Scientist: The binder covers a patch of pyridoxamine 5'-phosphate oxidase, from a Deltaproteobacteria bacterium, where strands, loops and helix ends meet. It offers prolines and leucines to pack on, some lysines, and exposed backbone. The two chains are these.

Target: MGLIEDEHKSFIEEVGLCYVATASSDGEPNVSPKGSIMVLDEDHLAFADIMSPGSRANLEQNQRVAVYVCRPEKFQGFQFKGTAELAQDGPVYDRLAAAIEEKGLKLPPIQNAVTVTVKEIRGLGE

Starting binder: SVSDEEIEEAYQNAKKSLRRKAKENPEEYTDEKVKEYLEALKSIKEAAKKSDKPLQALAKYFNMLQ

Here is the predicted structure of the unmutated complex.
């Protein structure tokens, strides 16, 4: 049984925008937005890295990540904490590429498909 | 409204942001990449104009490029 429930999945799909926190091995933080966030299954989220050299550099040296999704005007949100793995091809990559193409967007190629294994979910403001 | 004006302003802000990044980090943002990213920004603007909620679509689509 995984941590990601139907409530989380519906919320992520409706909001569509998240903020991803990463840090260097020395703890220097970075926060960047992602519009490609998706739920893979009960334990995993994914997003595409196209034009995010800062977060990419951090994830190459420190897998720890937090993903924050919120509707601040409704005081709704979740923080998904876990570890990230990067891939330059494969089924997650293909799913992310397909999702971008489905929107009719002409974006540069995905540099990394980022899969987050969720270890903990916290509510808004924790 | 002024929805089209707001969309154009966001597009111009995104272009300005990209040009600033290229100036600050030319090794990461080569001329070829900048051209490709500028074309992506145009695609995002046009897709957002077709949405029922253009400003919400812009926010998502600009950040799908990140």
């Amino acid at each position: 049984m995984g941590l990601i429930e139907d409530e989380h999945k519906s919320f992520i799909e409706e909001v569509g925008l998240c903020y991803v926190a990463t840090a260097s091995s020395d703890g220097e933080p970075n926060v960047s937005p992602k519009g490609s966030i998706m739920v893979l299954d009960e334990d995993h989220l994914a997003f595409a890295d196209i034009m995010s050299p800062g977060s990419r550099a951090n994830l190459e040296q420190n897998q720890r990540v937090a993903v924050y999704v919120c509707r601040p005007e409704k005081f709704q949100g979740f923080q998904f904490k876990g570890t990230a793995e990067l891939a330059q091809d494969g089924p997650v990559y293909d799913r992310l590429a397909a999702a971008i193409e489905e929107k009719g967007l002409k974006l540069p190629p995905i540099q990394n498909a980022v899969t987050v294994t969720v270890k903990e979910i916290r509510g808004l403001g924790e | 409204s002024v929805s089209d004006e707001e969309i154009e302003e966001a597009y111009q802000n995104a272009k300005k942001s990209l040009r600033r990044k290229a100036k600050e980090n030319p090794e990461e943002y080569t001329d070829e990449k900048v051209k490709e990213y500028l074309e992506a920004l145009k695609s995002i603007k046009e897709a957002a104009k077709k949405s029922d909620k253009p400003l919400q679509a812009l926010a998502k689509y600009f950040n799908m490029l990140q």

What holds the binder there?

Colleague: Mostly its second and third helices and its C-terminal tail. Everything we discuss, poses and outcomes alike, is computed by a structure prediction model; no assay has measured any of it.

In helix 2, E36, Y37, A40 and I44 pack against the target's L107 and P108 region, and S43 hydrogen-bonds to the backbone of target K106. In helix 3, K60 bonds to the backbone of target G16 and G35, while Y61, N63 and M64 pack nearby. The tail, L65 and Q66, pairs backbone to backbone with the target around M51. E28, in the loop before helix 2, forms a salt bridge with target R56.

Scientist: Take E28D/A47T/Y61L, with one swap in that loop, one in helix 2 and one in helix 3. Is complex formation favoured or disfavoured?

Colleague: Strongly disfavoured, by prediction, so the template stays. E28 packs on the target's P53 and pairs with R56, Y61 packs on K103 and L105, and A47 only grazes those last two. The model finds no reliable placement for the mutant, so there are no new contacts to compare. Leucine does lose tyrosine's ring and hydroxyl, but three swaps together leave the blame unassigned.

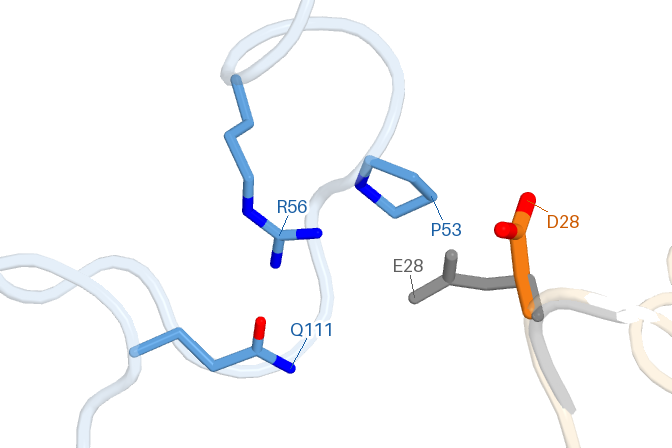
E28D, with target residues P53, R56 and Q111; the old side chain is gray, the new one orange and the target blue. Throughout, dashed lines are the polar contacts of just the one model drawn; some don't hold up in repeat predictions, and the text doesn't count them.

Scientist: Next, K60Q/M64L/Q66D, in helix 3 and the tail. Is that a stronger binder than the template, or a weaker one?

Colleague: A weaker one, according to the model, and the template is kept. The binder settles in a shifted pose. Q60 keeps a bond to the backbone of target G35 but loses the one to G16. L64 leaves G35, I100, K103 and L105 for I50 and P108. D66 gains a salt bridge with target K34 and a bond to S32, but gives up the backbone bonds Q66 made. The E28 salt bridge goes too. The new charge pairing may simply not repay those losses.

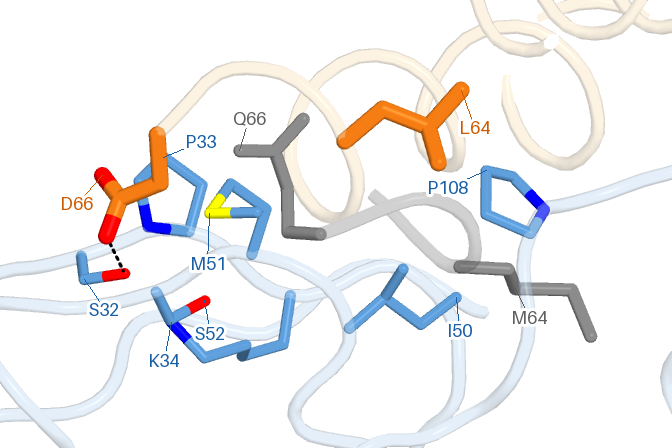
Q66D and M64L, with target residues S32, P33, K34, I50, M51, S52 and P108.

Scientist: And M64L by itself? Does it impair binding?

Colleague: Yes, binding is predicted to be badly impaired, and the template is unchanged. M64 packs on the target's G35, I100, K103 and L105. With leucine the model has no dependable pose, so the contacts can't say why. Both side chains are nonpolar, so a difference in shape is the likeliest reason. At least this result belongs to one swap.

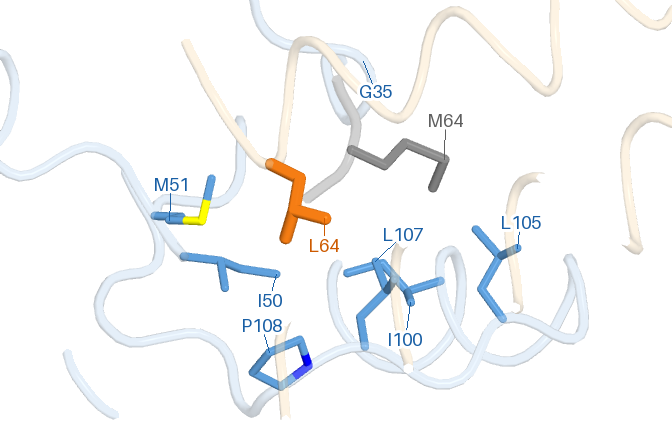
M64L, with target residues G35, I50, M51, I100, L105, L107 and P108.

Scientist: L18A/E28I/E36W touches helix 1, the loop and helix 2. Is it neutral as far as binding goes?

Colleague: No, it's expected to be detrimental, and the template holds. W36 stays on target P108 and adds P109, as a large aromatic might. But I28 has no charge to pair with R56 and only brushes P53, and A18 loses L18's faint touch on M51. Elsewhere, K60 drops its bond to the backbone of G16. The mutant can't tell us whether the tryptophan helps or hurts.

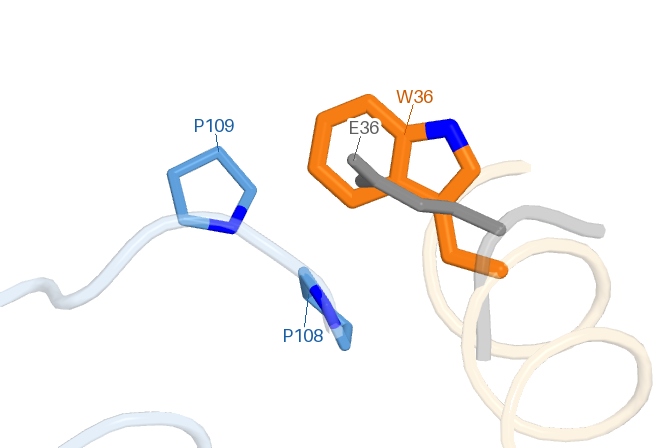
E36W, with target residues P108 and P109.

Scientist: What about A57I, in helix 3? Does the mutant bind more tightly than the template?

Colleague: No, binding is predicted to be weaker, so the template carries on. Neither A57 nor I57 touches the target, so the effect must be indirect. Helix 2 loses ground: A40 and I44 come off target L107, and S43 loses its bond to K106. The loop gains some contacts, including an E28 bond to target Q111. Isoleucine's extra bulk may disturb how the binder sits, though the contacts don't show how.

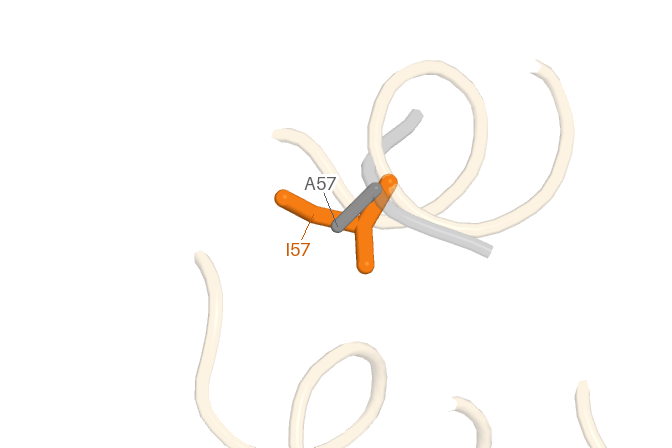
A57I, a position with no target residue close enough to be drawn.

Scientist: Now L65D, in the tail. Favoured or disfavoured?

Colleague: Disfavoured by a wide margin in the predictions, and the template survives. L65 packs on target P108 and pairs with the backbone of M51; D65 does neither. The pose shifts, and E28 and E36 lose their partners, while Q56 picks up the backbone of target E13 and E14. A charged side chain is a poor replacement for a greasy one against proline, which probably accounts for part of the loss.

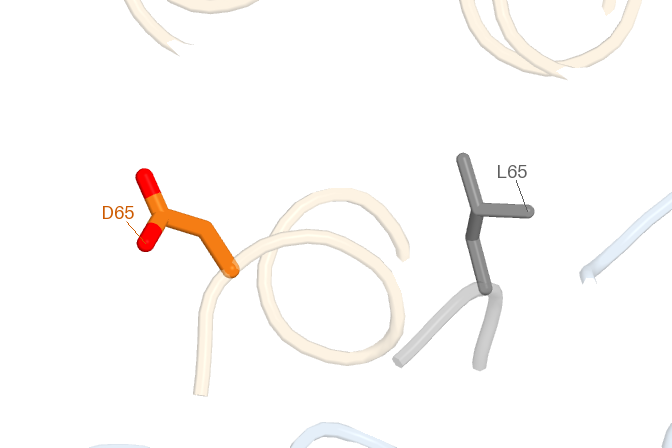
L65D, a position with no target residue close enough to be drawn.

Scientist: A47D, in helix 2: stronger binder or weaker?

Colleague: Much weaker, the model says; the template stays put. A47 only skims target K103 and L105. You might hope an acid would pair with that lysine, but D47 makes no lasting contact. The binder moves, losing the E28 salt bridge and E36's packing on P108, and Q56 again reaches the backbone of E14. Putting a charge where a small nonpolar residue sat may be the problem, but the contacts don't settle it.

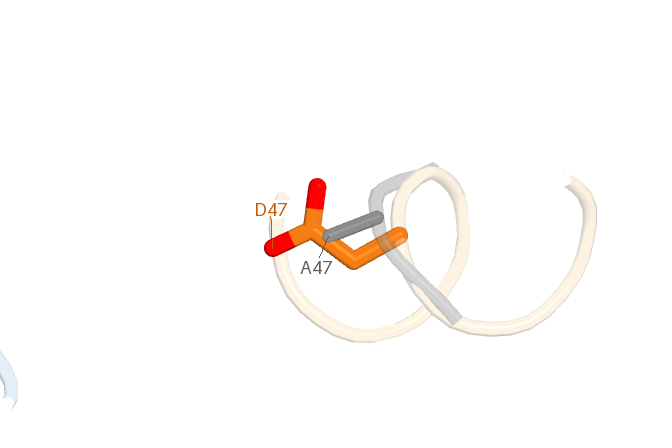
A47D, a position with no target residue close enough to be drawn.

Scientist: Does E28A/N63M/M64F, in the loop and helix 3, impair binding?

Colleague: Yes, it is predicted to, and the template remains. F64 keeps all of M64's contacts and adds target S36. M63 keeps L17, P33 and the backbone pairing with G35, but leaves K34. A28 still rests on P53, without the charge for R56. K60 loses both its backbone bonds, to G16 and G35. Lost polar contacts may outweigh the added packing, but no single swap can be blamed.

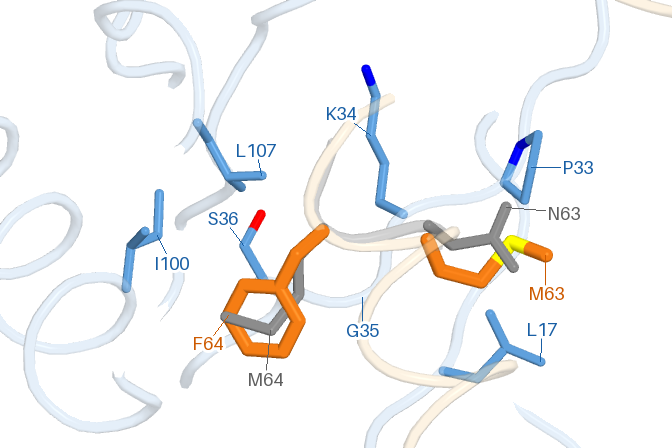
M64F and N63M, with target residues L17, P33, K34, G35, S36, I100 and L107.

Scientist: Is A40W/K60Q, one swap in each of helices 2 and 3, a neutral change?

Colleague: No, it's computed to be highly detrimental, and we keep the template. A40 packs on target L107, and K60 holds the backbone of G16 and G35. The mutant gets no trustworthy pose, so nothing replaces those contacts on paper. Tryptophan is far larger than alanine and may not fit, but K60Q came along with it.

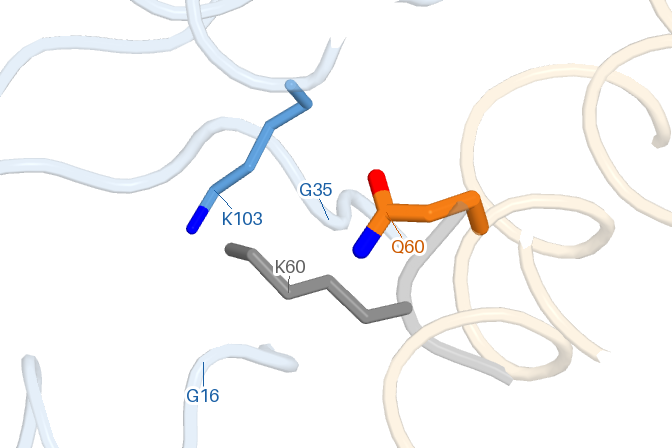
K60Q, with target residues G16, G35 and K103.

Scientist: Y61Q/N63V/Q66I, in helix 3 and the tail. Tighter than the template?

Colleague: No, weaker, on the model's reckoning, and the template is retained. Q61 loses target K103 and L105. V63 keeps P33 and K34 but drops L17 and the backbone pairing with G35. I66 preserves most of the tail's backbone bonds and packs on M51. K60, meanwhile, gives up its backbone bonds and ends near target K103, like charge facing like. That repulsion may contribute.

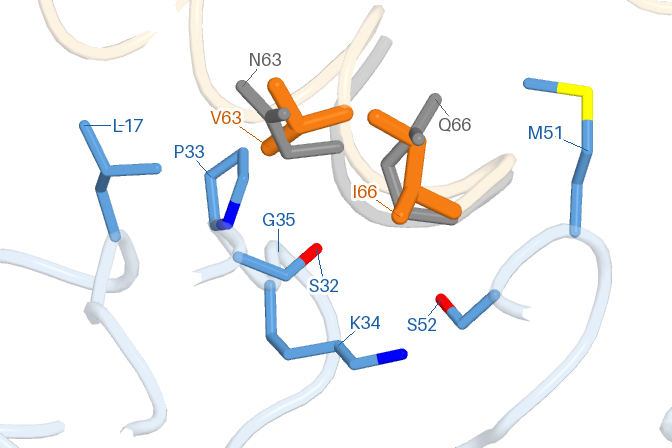
Q66I and N63V, with target residues L17, S32, P33, K34, G35, M51 and S52.

Scientist: E36I/M64H/L65F, then, across helix 2, helix 3 and the tail. Favoured?

Colleague: Heavily disfavoured, as predicted, so the template is untouched. E36 and L65 pack on target P108, and M64 covers G35, I100, K103 and L105. The model can't place this mutant with any confidence. Histidine is more polar than methionine, which may suit that pocket less well, but the three swaps can't be separated.

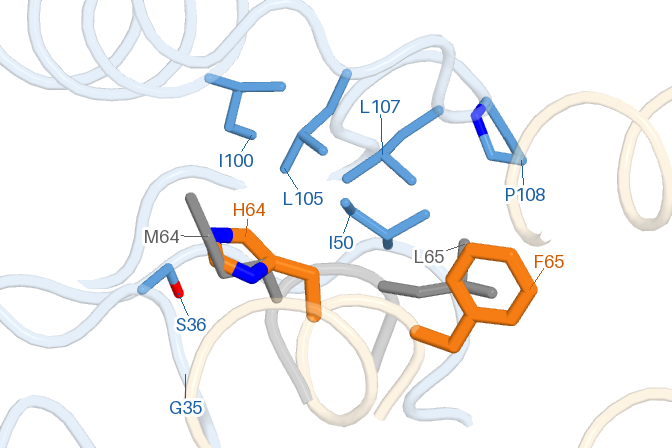
M64H and L65F, with target residues G35, S36, I50, I100, L105, L107 and P108.

Scientist: I44L, in helix 2. Stronger or weaker?

Colleague: Neither; the two are predicted to bind equivalently, and the template is left as it was. L44 still packs on target L107 and adds L105. Against that, A40 comes off L107 and S43 loses its bond to K106. Leucine and isoleucine are equally greasy and similar in size, so an even result is plausible.

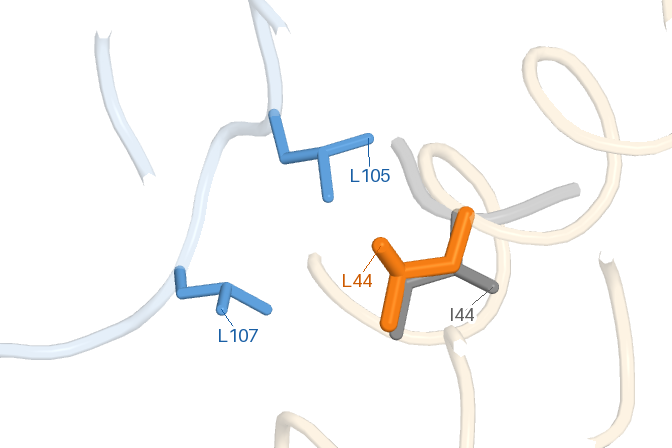
I44L, with target residues L105 and L107.

Scientist: Does E28D/A40G/Y61W, in the loop and both helices, impair binding?

Colleague: Yes, the prediction is weaker binding, and the template stands. D28 loses target R56 and hardly meets P53. G40 has no side chain to pack and sits at the fringe of K106 and L107. W61 keeps L105 but not K103. I44 and L65 gain leucine contacts, yet K60 loses its bond to G16. Several small losses together may explain it.

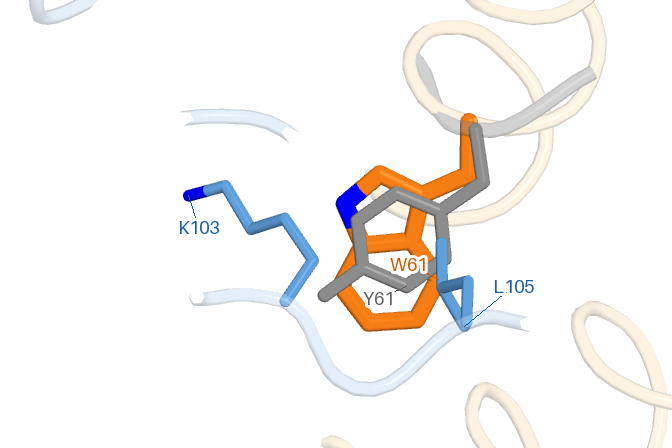
Y61W, with target residues K103 and L105.

Scientist: K21M/N63D/Q66E, in helix 1, helix 3 and the tail. Neutral?

Colleague: No, it's predicted to be beneficial, and this mutant becomes the template. The pose shifts. D63 now bonds to target S36 and to the backbone of G35 and S36. E66 forms a salt bridge with K34, bonds to S32 and S55, and reaches the backbone of G54 and S55. The price is the E28 salt bridge and K60's bond to G16. M21 only glances at M51, just as K21 did. The acids, with a lysine and many polar groups in reach, look the likelier source, but that is inference.

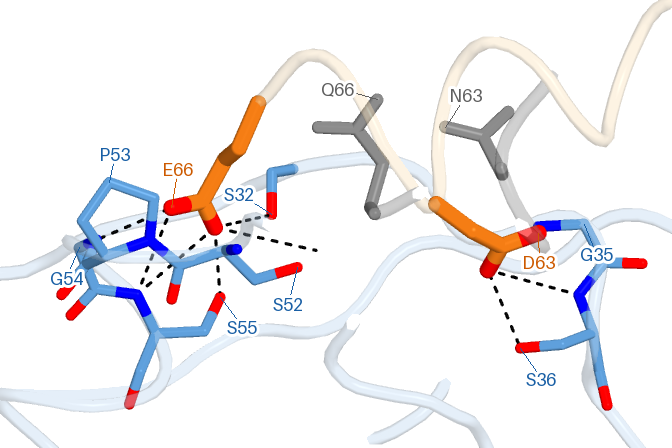
Q66E and N63D, with target residues S32, G35, S36, S52, P53, G54 and S55.

Scientist: On that new template, E36R/S43V/I44H, all in helix 2. Does it bind more tightly?

Colleague: No; far weaker, by prediction, so the template with D63 and E66 stays. R36 keeps target P108 and bonds to the backbone of L107, and E28 recovers its salt bridge with R56. But V43 has no hydroxyl to bond with K106, H44 trades L107 for L105, and A40 loses both L107 and P108. Losing grip along helix 2 probably matters more than the gains.

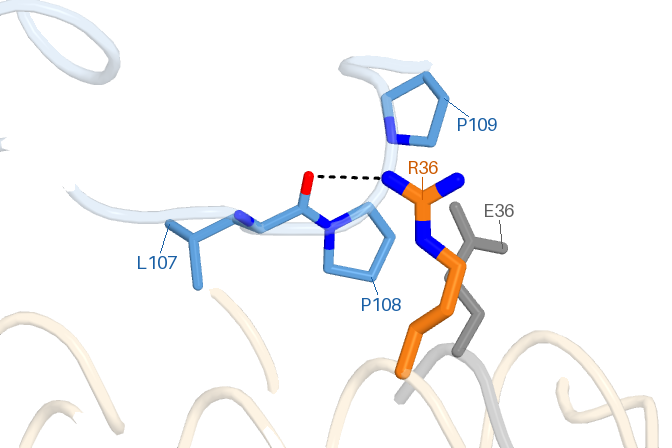
E36R, with target residues L107, P108 and P109.

Scientist: S1N/M64L, at the N-terminus and in helix 3. Favoured or disfavoured?

Colleague: Disfavoured in the model, and the template doesn't change. Position 1 touches nothing either way, and L64 packs on target I50 and P108 exactly as M64 does in this pose. The losses are elsewhere: E28 and Y29 leave M51, and E66 loses its backbone pairing there. The local contacts don't explain that, though leucine at 64 has now lost in every mutant that carried it.

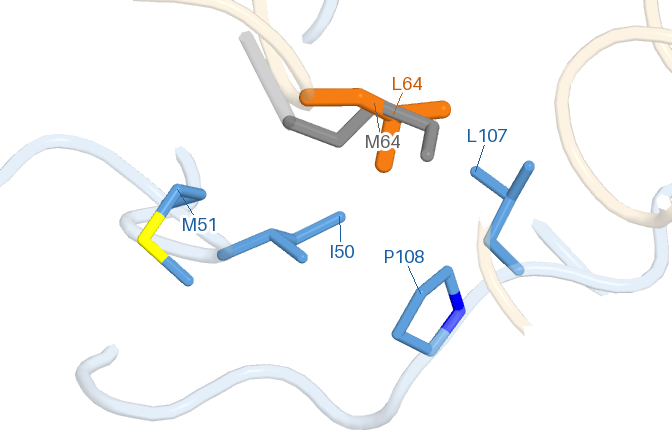
M64L, with target residues I50, M51, L107 and P108.

Scientist: K60F/E66D, in helix 3 and the tail: stronger or weaker?

Colleague: Stronger, the model predicts, and it becomes the template. K60 had kept only the backbone of target G35 and packing on G35 and L105. F60 drops the bond but spreads over G35, S36, I100, K103, L105 and L107, a good match for a greasy aromatic ring. D66 keeps K34, S32 and S52 but loses P53, G54 and S55, being a shorter acid. The phenylalanine looks like the helpful half, though this mutant alone can't prove it.

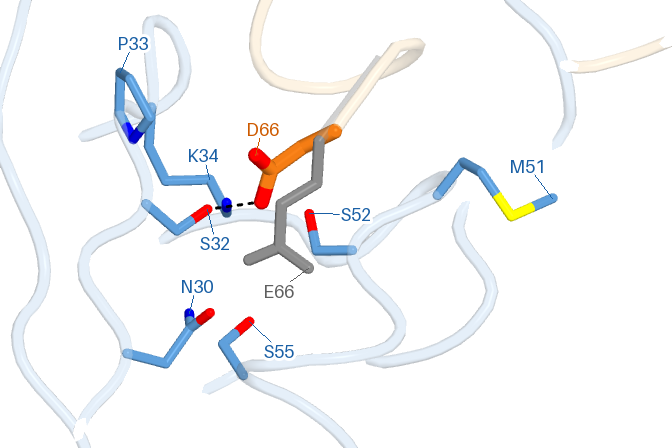
E66D, with target residues N30, S32, P33, K34, M51, S52 and S55.

Scientist: Then D66E, with F60 kept. Does that impair binding?

Colleague: No, it's predicted to improve it, and this is the new template. E66 holds the K34 salt bridge and the M51 backbone pairing, regains target P53, G54 and S55, and adds a bond to N30. The extra length probably lets the acid reach more partners. It also clarifies the previous mutant: this design differs from the earlier E66 template only by K60F and outranks it, so the phenylalanine is favoured by itself.

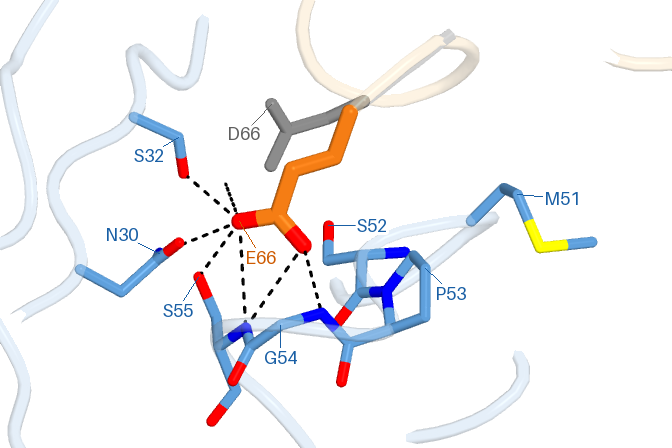
D66E, with target residues N30, S32, M51, S52, P53, G54 and S55.

Scientist: So where does the design end up?

Colleague: That template is the overall best, predicted to be a far better binder than the start. It carries K21M, K60F, N63D and Q66E.

Final binder: SVSDEEIEEAYQNAKKSLRRMAKENPEEYTDEKVKEYLEALKSIKEAAKKSDKPLQALAFYFDMLE

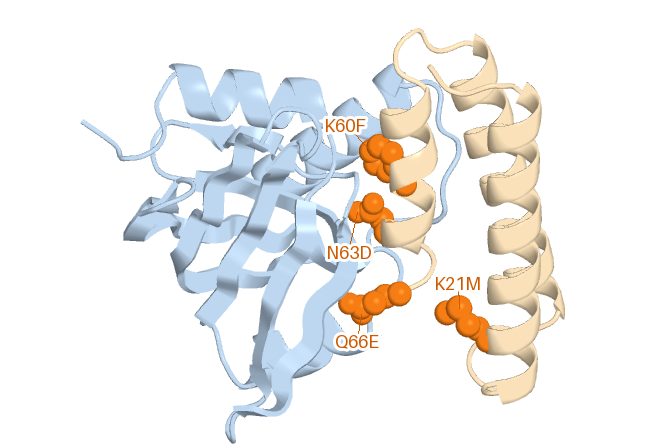
The whole final complex, with the target pale blue, the binder pale orange and the side chains that differ from the start as orange spheres.

Scientist: What does this target want from a binder?

Colleague: The predictions favor an acid at the tail. Position 66 faces target K34 and a run of polar groups, and glutamate beats aspartate there in a direct comparison. Aspartate at 63 bonds to the G35 and S36 stretch, but it arrived with Q66E and K21M, so its own share is unknown.

At 60, they favor a broad aromatic over the target's I100, L105 and L107. Keep methionine at 64: leucine loses alone and in company, and phenylalanine and histidine appear only in losing sets. Position 65 should stay greasy, since aspartate there is very costly.

Along helix 2, keep a modest nonpolar residue at 40 and either isoleucine or leucine at 44, facing L107. Serine at 43 bonds to the backbone of K106, and its one replacement, valine, sat in a losing set. Q56 holds the backbone of E13 and E14 in the final pose, but no swap tests it.

Avoid a charge at 47 and added bulk at 57, even though neither position has much contact with the target. Be wary at 28, 36 and 61, where every swap tried sat in a losing group, so none is condemned individually. The E28 salt bridge isn't essential, though: the final design is predicted to do better without it.